# Nanobody variants against a Paenibacillus DUF3168 protein

The target is a DUF3168 domain-containing protein from Paenibacillus.

Target sequence: MAVTANSVRTGMIAMLAAKLPAYDVIGDGPASGNDMQLLVELPAVSQTAMLGNMCSRTFGFAIHYSDGGGGAAELHGVAEQLYEALDQVDVGGVRYRTANMRHEVADGKLAFRFEMVMRLRRSEQELPKMGALEQEAGVK

Starting nanobody, numbered sequentially along the chain: QVQLVESGGGLVQPGRSLRLSCAASGYNIIDSLLAWYRQAPGKQRELVASIFADGSTYYADSVKGRFTISRDNGKNTVYLQMNSLKPEDTAVYYCNVLGEGYWGQGTQVTVSS

Backbone model:
């Protein structure tokens, strides 16, 4: 299966659901306002050619959360859970580092942003199947 | 109107098996990422297993080798086969269309001698 924006987005949702199971993790779309809901968006993807047959893909993620009544303290608390959960991202049993994690709190809402960078061979832009490879790698 | 209805829970002795089913209505699961969660009293909810549209699966470490998630797109149903059940597996089990926010009402599984 090829590495695509959709497959990476779905894999991120699955990984966050595993690490933060108290939250209802949902994909792109308007936030529903339900308590404990994380909206995962992938607004930007870029690719840069590298030497040889290699390229670098950068996936720019945004995660949104709306205040459930605890105010700014709640929103910053959610951000701390995200910094911890996203320190490394496991995709197909391979750990990737995230970069440039930051968050903003305004108007009762949290916006958390980060990037994930993958180095790929041009003819091999296929991401291993998310669940099967995570299972085979013996998730540690 | 989307509904997810879990069934197959019950009281069983340790070492026995149960098969949970989750039938979806008002929503076609063929392209969906499907999941089973569980929550024991006083504990945080946890993701037990998930299955992608392409058949790829994920399992929590606590259930690997004992539980199997599967899907039958023709019956619009997802399953959780639970073998070698332990008292620690006692919980309410929920199915979920992951990423879409659709949840079932849950089915109780109790493993006790």
């Amino acid at each position: 299966m090829a590495v695509t924006a959709n497959s990476v987005r779905t894999g991120m949702i699955a990984m966050l659901a595993a690490k933060l199971p108290a939250y209802d993790v949902i994909g792109d779309g308007p936030a529903s306002g339900n308590d404990m809901q994380l909206l995962v968006e992938l607004p930007a993807v870029s690719q840069t050619a590298m030497l040889g047959n290699m390229c670098s893909r950068t996936f720019g993620f945004a995660i949104h959360y709306s205040d459930g009544g605890g105010g700014a303290a709640e929103l910053h608390g959610v951000a701390e859970q995200l910094y911890e959960a996203l320190d490394q991202v496991d995709v197909g049993g391979v750990r990737y580092r995230t970069a440039n994690m930051r968050h903003e709190v305004a108007d009762g809402k949290l916006a958390f942003r980060f990037e994930m960078v993958m180095r790929l061979r041009r003819s091999e832009q296929e991401l291993p199947k998310m669940g099967a490879l995570e299972q085979e790698a013996g998730v540690k | 109107q989307v509904q997810l209805v879990e069934s197959g829970g019950g009281l069983v002795q340790p070492g026995r098996s149960l098969r949970l089913s989750c039938a979806a209505s008002g929503y076609n699961i063929i392209d969906s990422l499907l999941a089973w969660y569980r929550q024991a009293p006083g504990k945080q909810r946890e993701l037990v297993a998930s299955i992608f549209a392409d058949g790829s699966t994920y399992y929590a470490d606590s259930v690997k080798g004992r539980f199997t998630i599967s899907r039958d797109n023709g019956k619009n149903t997802v399953y959780l086969q639970m073998n070698s059940l332990k008292p620690e597996d006692t919980a309410v089990y929920y199915c979920n269309v992951l990423g879409e926010g659709y949840w079932g009402q849950g089915t109780q599984v109790t493993v006790s001698s």

Every structure and outcome described here is a computed prediction, and none rests on a binding measurement.

## 1. Variant F52W, N96F

In the starting nanobody, the first incumbent, Phe52 of CDR2 rests against Thr10 and Ala14 of a target helix, and Asn96 of CDR3 grazes the target's Asp24. F52W with N96F is predicted to weaken binding. The variant cannot be placed reliably on the target. Both edits add bulk and either might crowd the interface, so neither is kept.

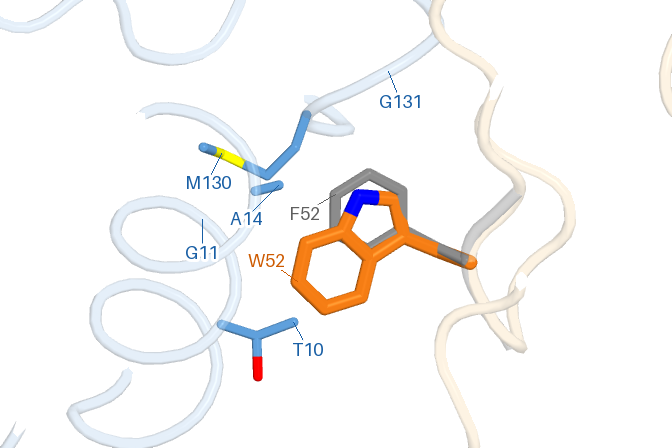
F52W laid onto the incumbent's pose near target Thr10, Gly11 and Ala14, with the old side chain in gray, the new one in orange and target residues in blue. The close-ups each come from a single predicted structure, whose polar contacts are dashed; the text counts only contacts that most of the models share.

## 2. Variant F52P, D54I

These CDR2 edits replace Phe52, on the target helix, and Asp54, which touches the target's N-terminal Met1. The variant is a poorer predicted binder, and the incumbent stays. Its position on the target is uncertain. Proline removes the aromatic ring and restricts the backbone, which could distort CDR2, although the isoleucine may also contribute.

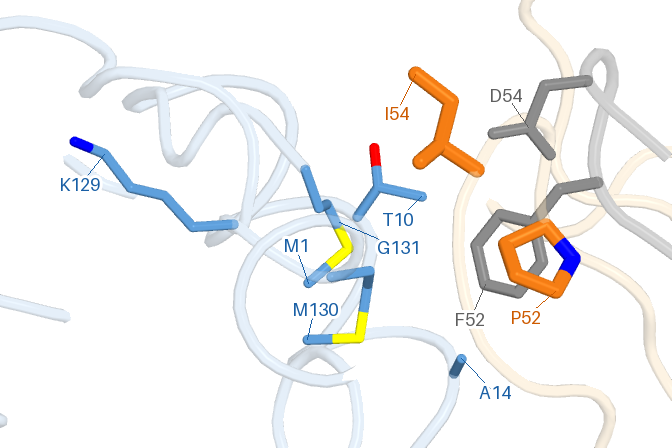
F52P and D54I with target Met1, Thr10, Ala14 and Lys129.

## 3. Variant F52Y, E100R

F52Y adds a hydroxyl to the ring lying on target Thr10 and Ala14. E100R reverses the charge of a CDR3 residue that only brushes target Ile26. The modelled interaction gets stronger, and this variant becomes the incumbent.

Tyr52 contacts target Thr10 and Lys129 and forms a hydrogen bond to the backbone of Met130. Arg100 lies against target Asp28, to which the nanobody's Gly99 gains a backbone hydrogen bond. Binder Leu47 loses target Ala17, and binder Leu98 loses Ile13. A positive side chain plausibly suits the neighbourhood of Asp28 better than a negative one, but the gain cannot be assigned to either edit alone.

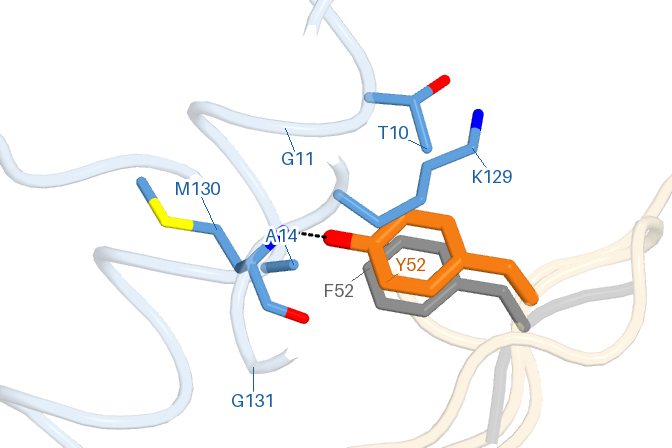
F52Y with target Thr10, Ala14, Lys129 and Met130.

## 4. Variant Y52F, D54E

Y52F removes the hydroxyl from the residue that reaches target Thr10, Lys129 and Met130. D54E lengthens an acidic side chain that now skims target Lys129. Predicted binding is improved, so the incumbent becomes the starting sequence plus D54E and E100R.

Phe52 sits against target Met1, Thr10 and Ala14, Glu54 lightly touches Met1, and binder Leu47 regains Ala17. The tyrosine's hydrogen bond is evidently dispensable. Renewed contact with the helix may explain the gain, though an effect of Glu54 cannot be excluded.

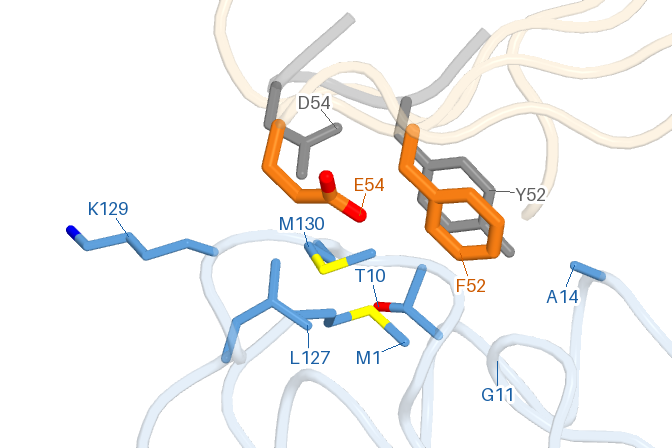
Y52F and D54E with target Met1, Thr10, Ala14 and Lys129.

## 5. Variant F52W, G99M

Phe52 covers target Met1, Thr10 and Ala14, while Gly99 of CDR3 makes backbone-to-backbone hydrogen bonds with target Val25 and Gly27. Together, F52W and G99M are expected to reduce affinity sharply, and both are dropped. No dependable binding mode emerges. A methionine side chain could hold the two backbones apart, and tryptophan may add crowding at the helix.

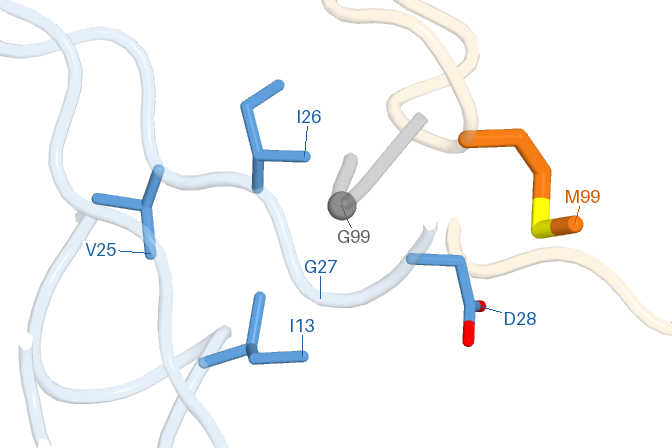
G99M laid onto the incumbent's pose beside target Ile13 and Val25 to Asp28.

## 6. Variant G99A

G99A adds just a methyl group to the residue whose backbone pairs with target Val25 and Gly27. The modelled interaction gets much weaker, and glycine is retained. The variant has no well-defined position on the target. Because this edit stands alone, it shows how little position 99 tolerates. The pairing probably leaves no room for a side chain, or needs a backbone conformation that glycine adopts most easily.

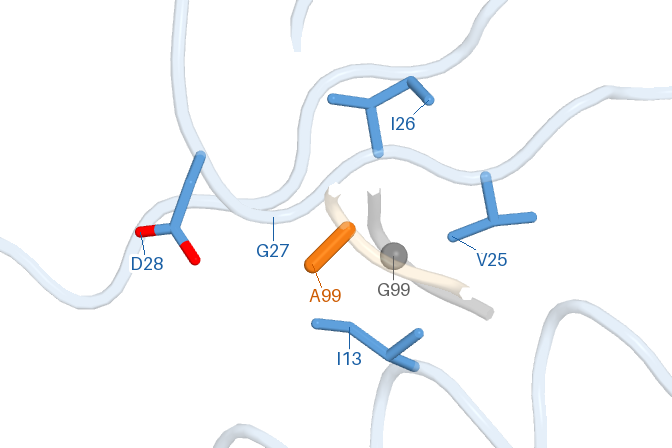
G99A laid onto the incumbent's pose beside target Ile13, Val25, Ile26 and Gly27.

## 7. Variant F52M, Y58G

Two aromatic CDR2 residues change: Phe52, on target Met1, Thr10 and Ala14, and Tyr58, on target Ala18. The result is a far poorer predicted binder that does not displace the incumbent. Met52 makes only a glancing contact with target Thr10, and Gly58 has no lasting contact. Losing both rings likely uncovers much of the helix face, although their separate contributions are unknown.

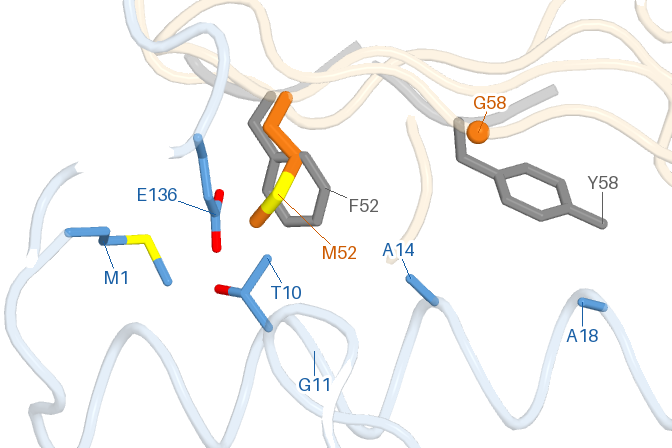
F52M and Y58G with target Met1, Thr10, Ala14 and Ala18.

## 8. Variant F52N, L98I

F52N puts a small polar group in place of the ring on target Met1, Thr10 and Ala14. L98I shifts the branch point of the CDR3 side chain touching target Ala17. Predicted binding is reduced, and the incumbent holds.

Ile98 still touches Ala17, but Asn52 makes no persistent contact. Binder Leu47 and Tyr58 also lose target Ala17 and Ala18, respectively. The contacts suggest that losing the ring loosens the fit along the helix, without ruling out a cost from isoleucine.

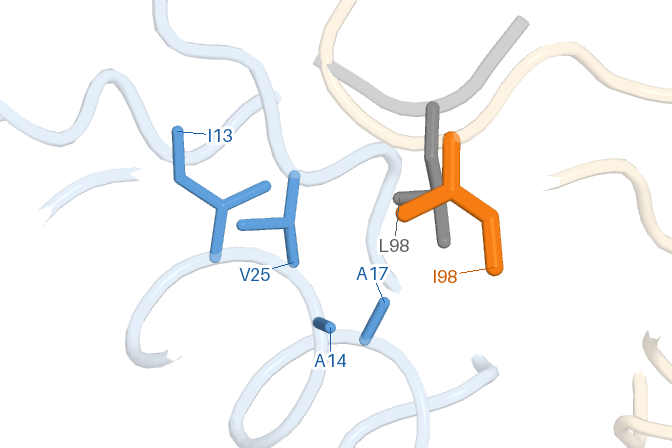
L98I with target Ile13, Ala14, Ala17 and Val25.

## 9. Variant L33A, L98Y

L33A shortens the CDR1 leucine that meets target Thr10 and Ala14, and L98Y enlarges the leucine on target Ala17. The pair is predicted to weaken binding severely and is discarded. The modelled complex is too uncertain for contacts to be assigned. Alanine may leave a gap against the helix, while tyrosine may be too large for its site.

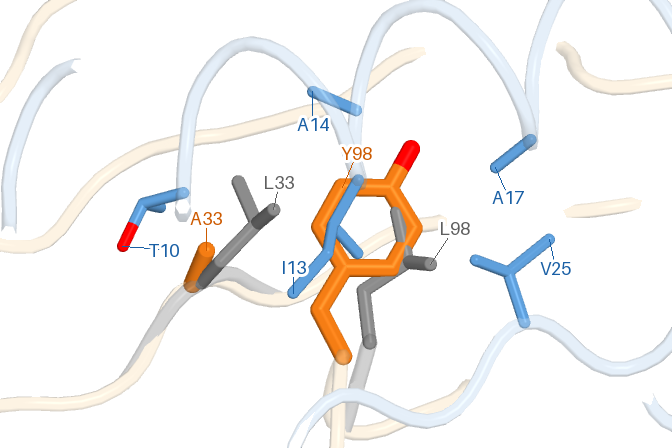
L33A and L98Y laid onto the incumbent's pose near target Thr10, Ile13, Ala14 and Ala17.

## 10. Variant F52L, L98F

This variant swaps the residue types of Phe52, on target Met1, Thr10 and Ala14, and Leu98, on target Ala17. Predicted binding is greatly reduced, leaving the incumbent in place. No trustworthy arrangement of the two proteins is found. Both positions remain hydrophobic, which suggests that shape matters at one or both.

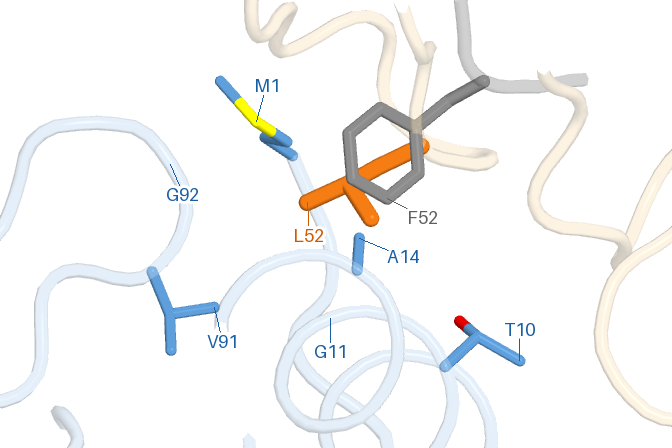
F52L with target Met1, Thr10, Gly11 and Ala14.

## 11. Variant F52T, E54L

F52T shrinks the side chain on target Met1, Thr10 and Ala14, and E54L removes the charge from a residue at the fringe of Met1. The modelled interaction gets far weaker, and neither edit is carried forward. Thr52 and Leu54 both lack sustained contact with the target, and binder Leu47 loses Ala17. Threonine is probably too short to stand in for the ring, and leucine offers no visible compensation.

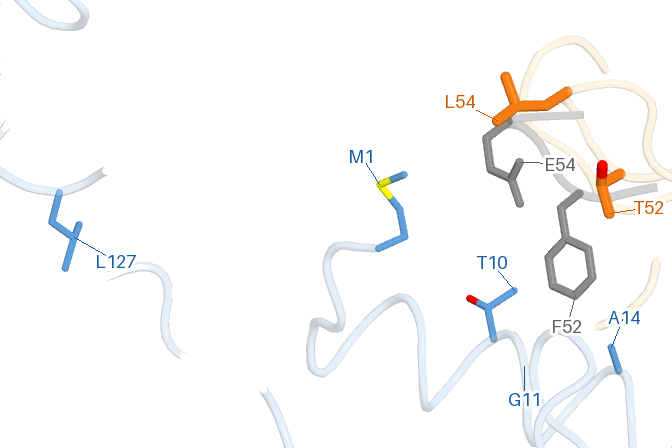
F52T and E54L with target Met1, Thr10, Ala14 and Leu127.

## 12. Variant E54V, G99Y

Glu54 has only marginal contact with target Met1, whereas Gly99 is hydrogen-bonded to the backbone of target Val25 and Gly27. Combining E54V with G99Y is expected to reduce affinity greatly, so the incumbent remains. The variant finds no convincing placement. Since even alanine is poorly tolerated at position 99, tyrosine there is the likelier cause.

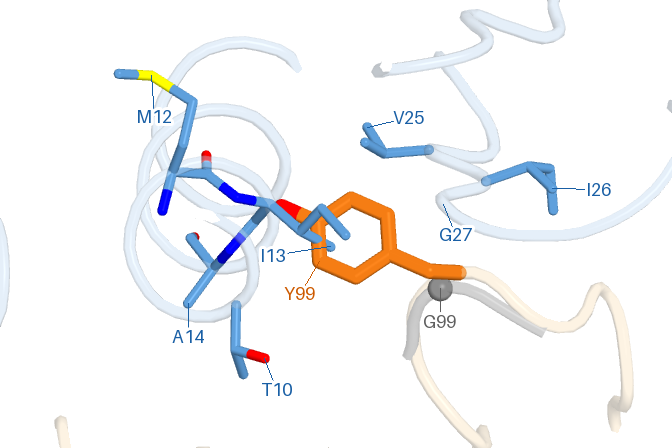
G99Y laid onto the incumbent's pose near target Ile13, Val25, Ile26 and Gly27.

## 13. Variant N28T, F52R

Asn28 of CDR1 has no regular contact with the target, while Phe52 lies on target Met1, Thr10 and Ala14. With N28T and F52R, the nanobody is a much poorer predicted binder, and the edits are set aside. The binding geometry is unresolved. A charged, flexible arginine seems ill suited to this largely nonpolar patch, though N28T could also affect the shape of CDR1.

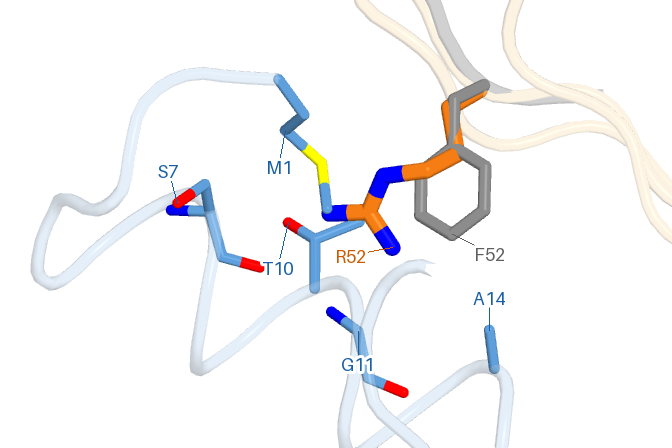
F52R laid onto the incumbent's pose near target Met1, Ser7, Thr10 and Ala14.

## 14. Variant L98D, G99N

These adjacent CDR3 edits replace Leu98, on target Ala17, and Gly99, paired with target Val25 and Gly27. They are predicted to weaken binding substantially and are not adopted. The prediction settles on no credible complex. Aspartate would bring a charge against a nonpolar surface, and asparagine would add a side chain where glycine appears necessary. Either could be enough.

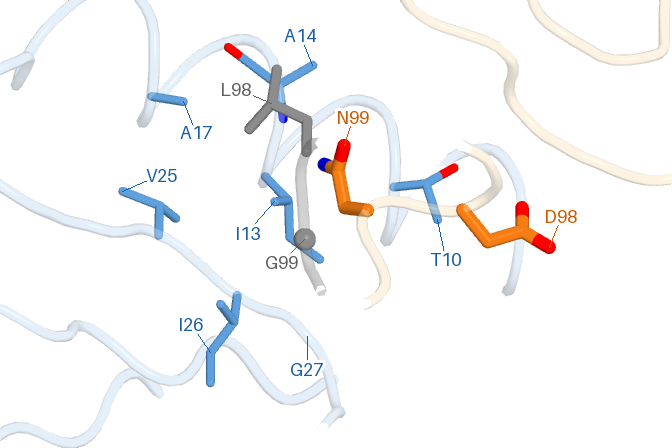
L98D and G99N with target Ile13, Ala17, Val25 and Gly27.

## 15. Variant G101K

G101K introduces a long, positive side chain at a CDR3 glycine in light contact with target Asp24 and Ile26. Predicted binding is strongly reduced, and Gly101 stays. The variant cannot be positioned with any certainty, despite the acidic residue nearby. The slight original contacts do not explain so large a loss, but glycine may let CDR3 bend or lie close to the target strand.

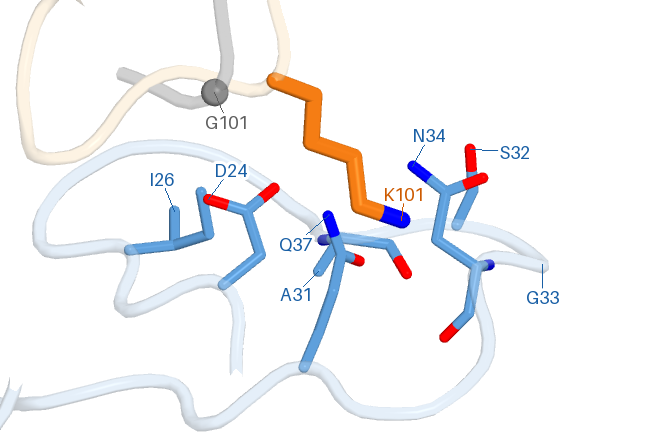
G101K laid onto the incumbent's pose near target Asp24, Ile26, Asn34 and Gln37.

## 16. Variant S50M

Ser50 of CDR2 makes no consistent contact with the target. Replacing it through S50M is expected to enhance affinity, and this variant becomes the incumbent. Met50 reaches target Ala14, while binder Leu47 loses its contact with Ala17. The gain belongs to this single edit, probably because the longer nonpolar side chain fills space over the helix that serine leaves open.

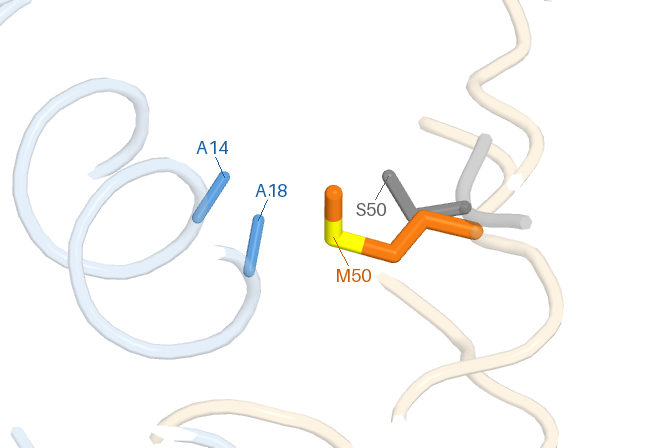
S50M with target Ala14 and Ala18.

## 17. Variant R100I

R100I replaces the arginine lying against target Asp28 with a shorter, uncharged residue. The modelled interaction gets much weaker, so Arg100 is kept. Ile100 only skims target Ile26 and Asp28, and a new contact between framework Gln44 and target Ala22 does not compensate. This isolated edit supports a real contribution from arginine, likely through its reach and its charge near Asp28.

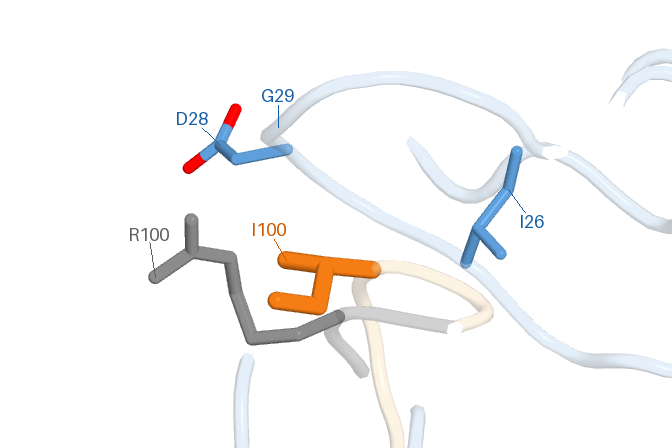
R100I with target Ile26, Asp28 and Gly29.

## The final design

The best design is variant 16, which carries S50M, D54E and E100R. It is a far better predicted binder than the starting nanobody, although confidence in its modelled interface is only moderate.

Final sequence: QVQLVESGGGLVQPGRSLRLSCAASGYNIIDSLLAWYRQAPGKQRELVAMIFAEGSTYYADSVKGRFTISRDNGKNTVYLQMNSLKPEDTAVYYCNVLGRGYWGQGTQVTVSS

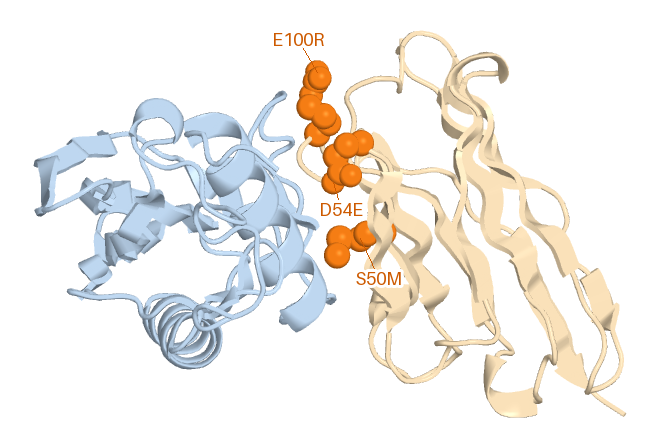
The whole final complex, with the target in pale blue, the nanobody in pale orange and side chains that differ from the start as orange spheres.

## What the target wants from a binder

Along the target helix, the predictions favor well-fitted nonpolar side chains. Binder Leu33 and Phe52 cover Thr10 and Ala14, Met50 adds contact with Ala14, Leu98 meets Ile13 and Ala17, and Leu47 and Tyr58 meet Ala18. Methionine is preferred to serine at position 50. Phenylalanine is the best-supported choice at 52, with tyrosine the only alternative seen in an improved variant, though every change there comes with a second edit.

At the target strand and the following loop, the predictions favor close backbone pairing. Binder Gly99 forms hydrogen bonds with Val25, Gly27 and Asp28, and position 101 also favors glycine over lysine. Between them, position 100 favors a long, positive arginine beside target Asp28.

The framework completes the interface. Tyr37 touches target Pro21, Arg45 forms hydrogen bonds to the backbone of Pro21 and Ala22, and Trp103 forms one to Asp24. These residues are never varied, so their preferences are untested. Glu54 is peripheral, and its own benefit is unproven.

The predictions argue most clearly against a side chain at 99, lysine at 101 and isoleucine at 100. With less certainty, because the edits are paired, they also disfavor tryptophan or non-aromatic residues at 52, aromatic or acidic residues at 98, and trimming Leu33 or Tyr58.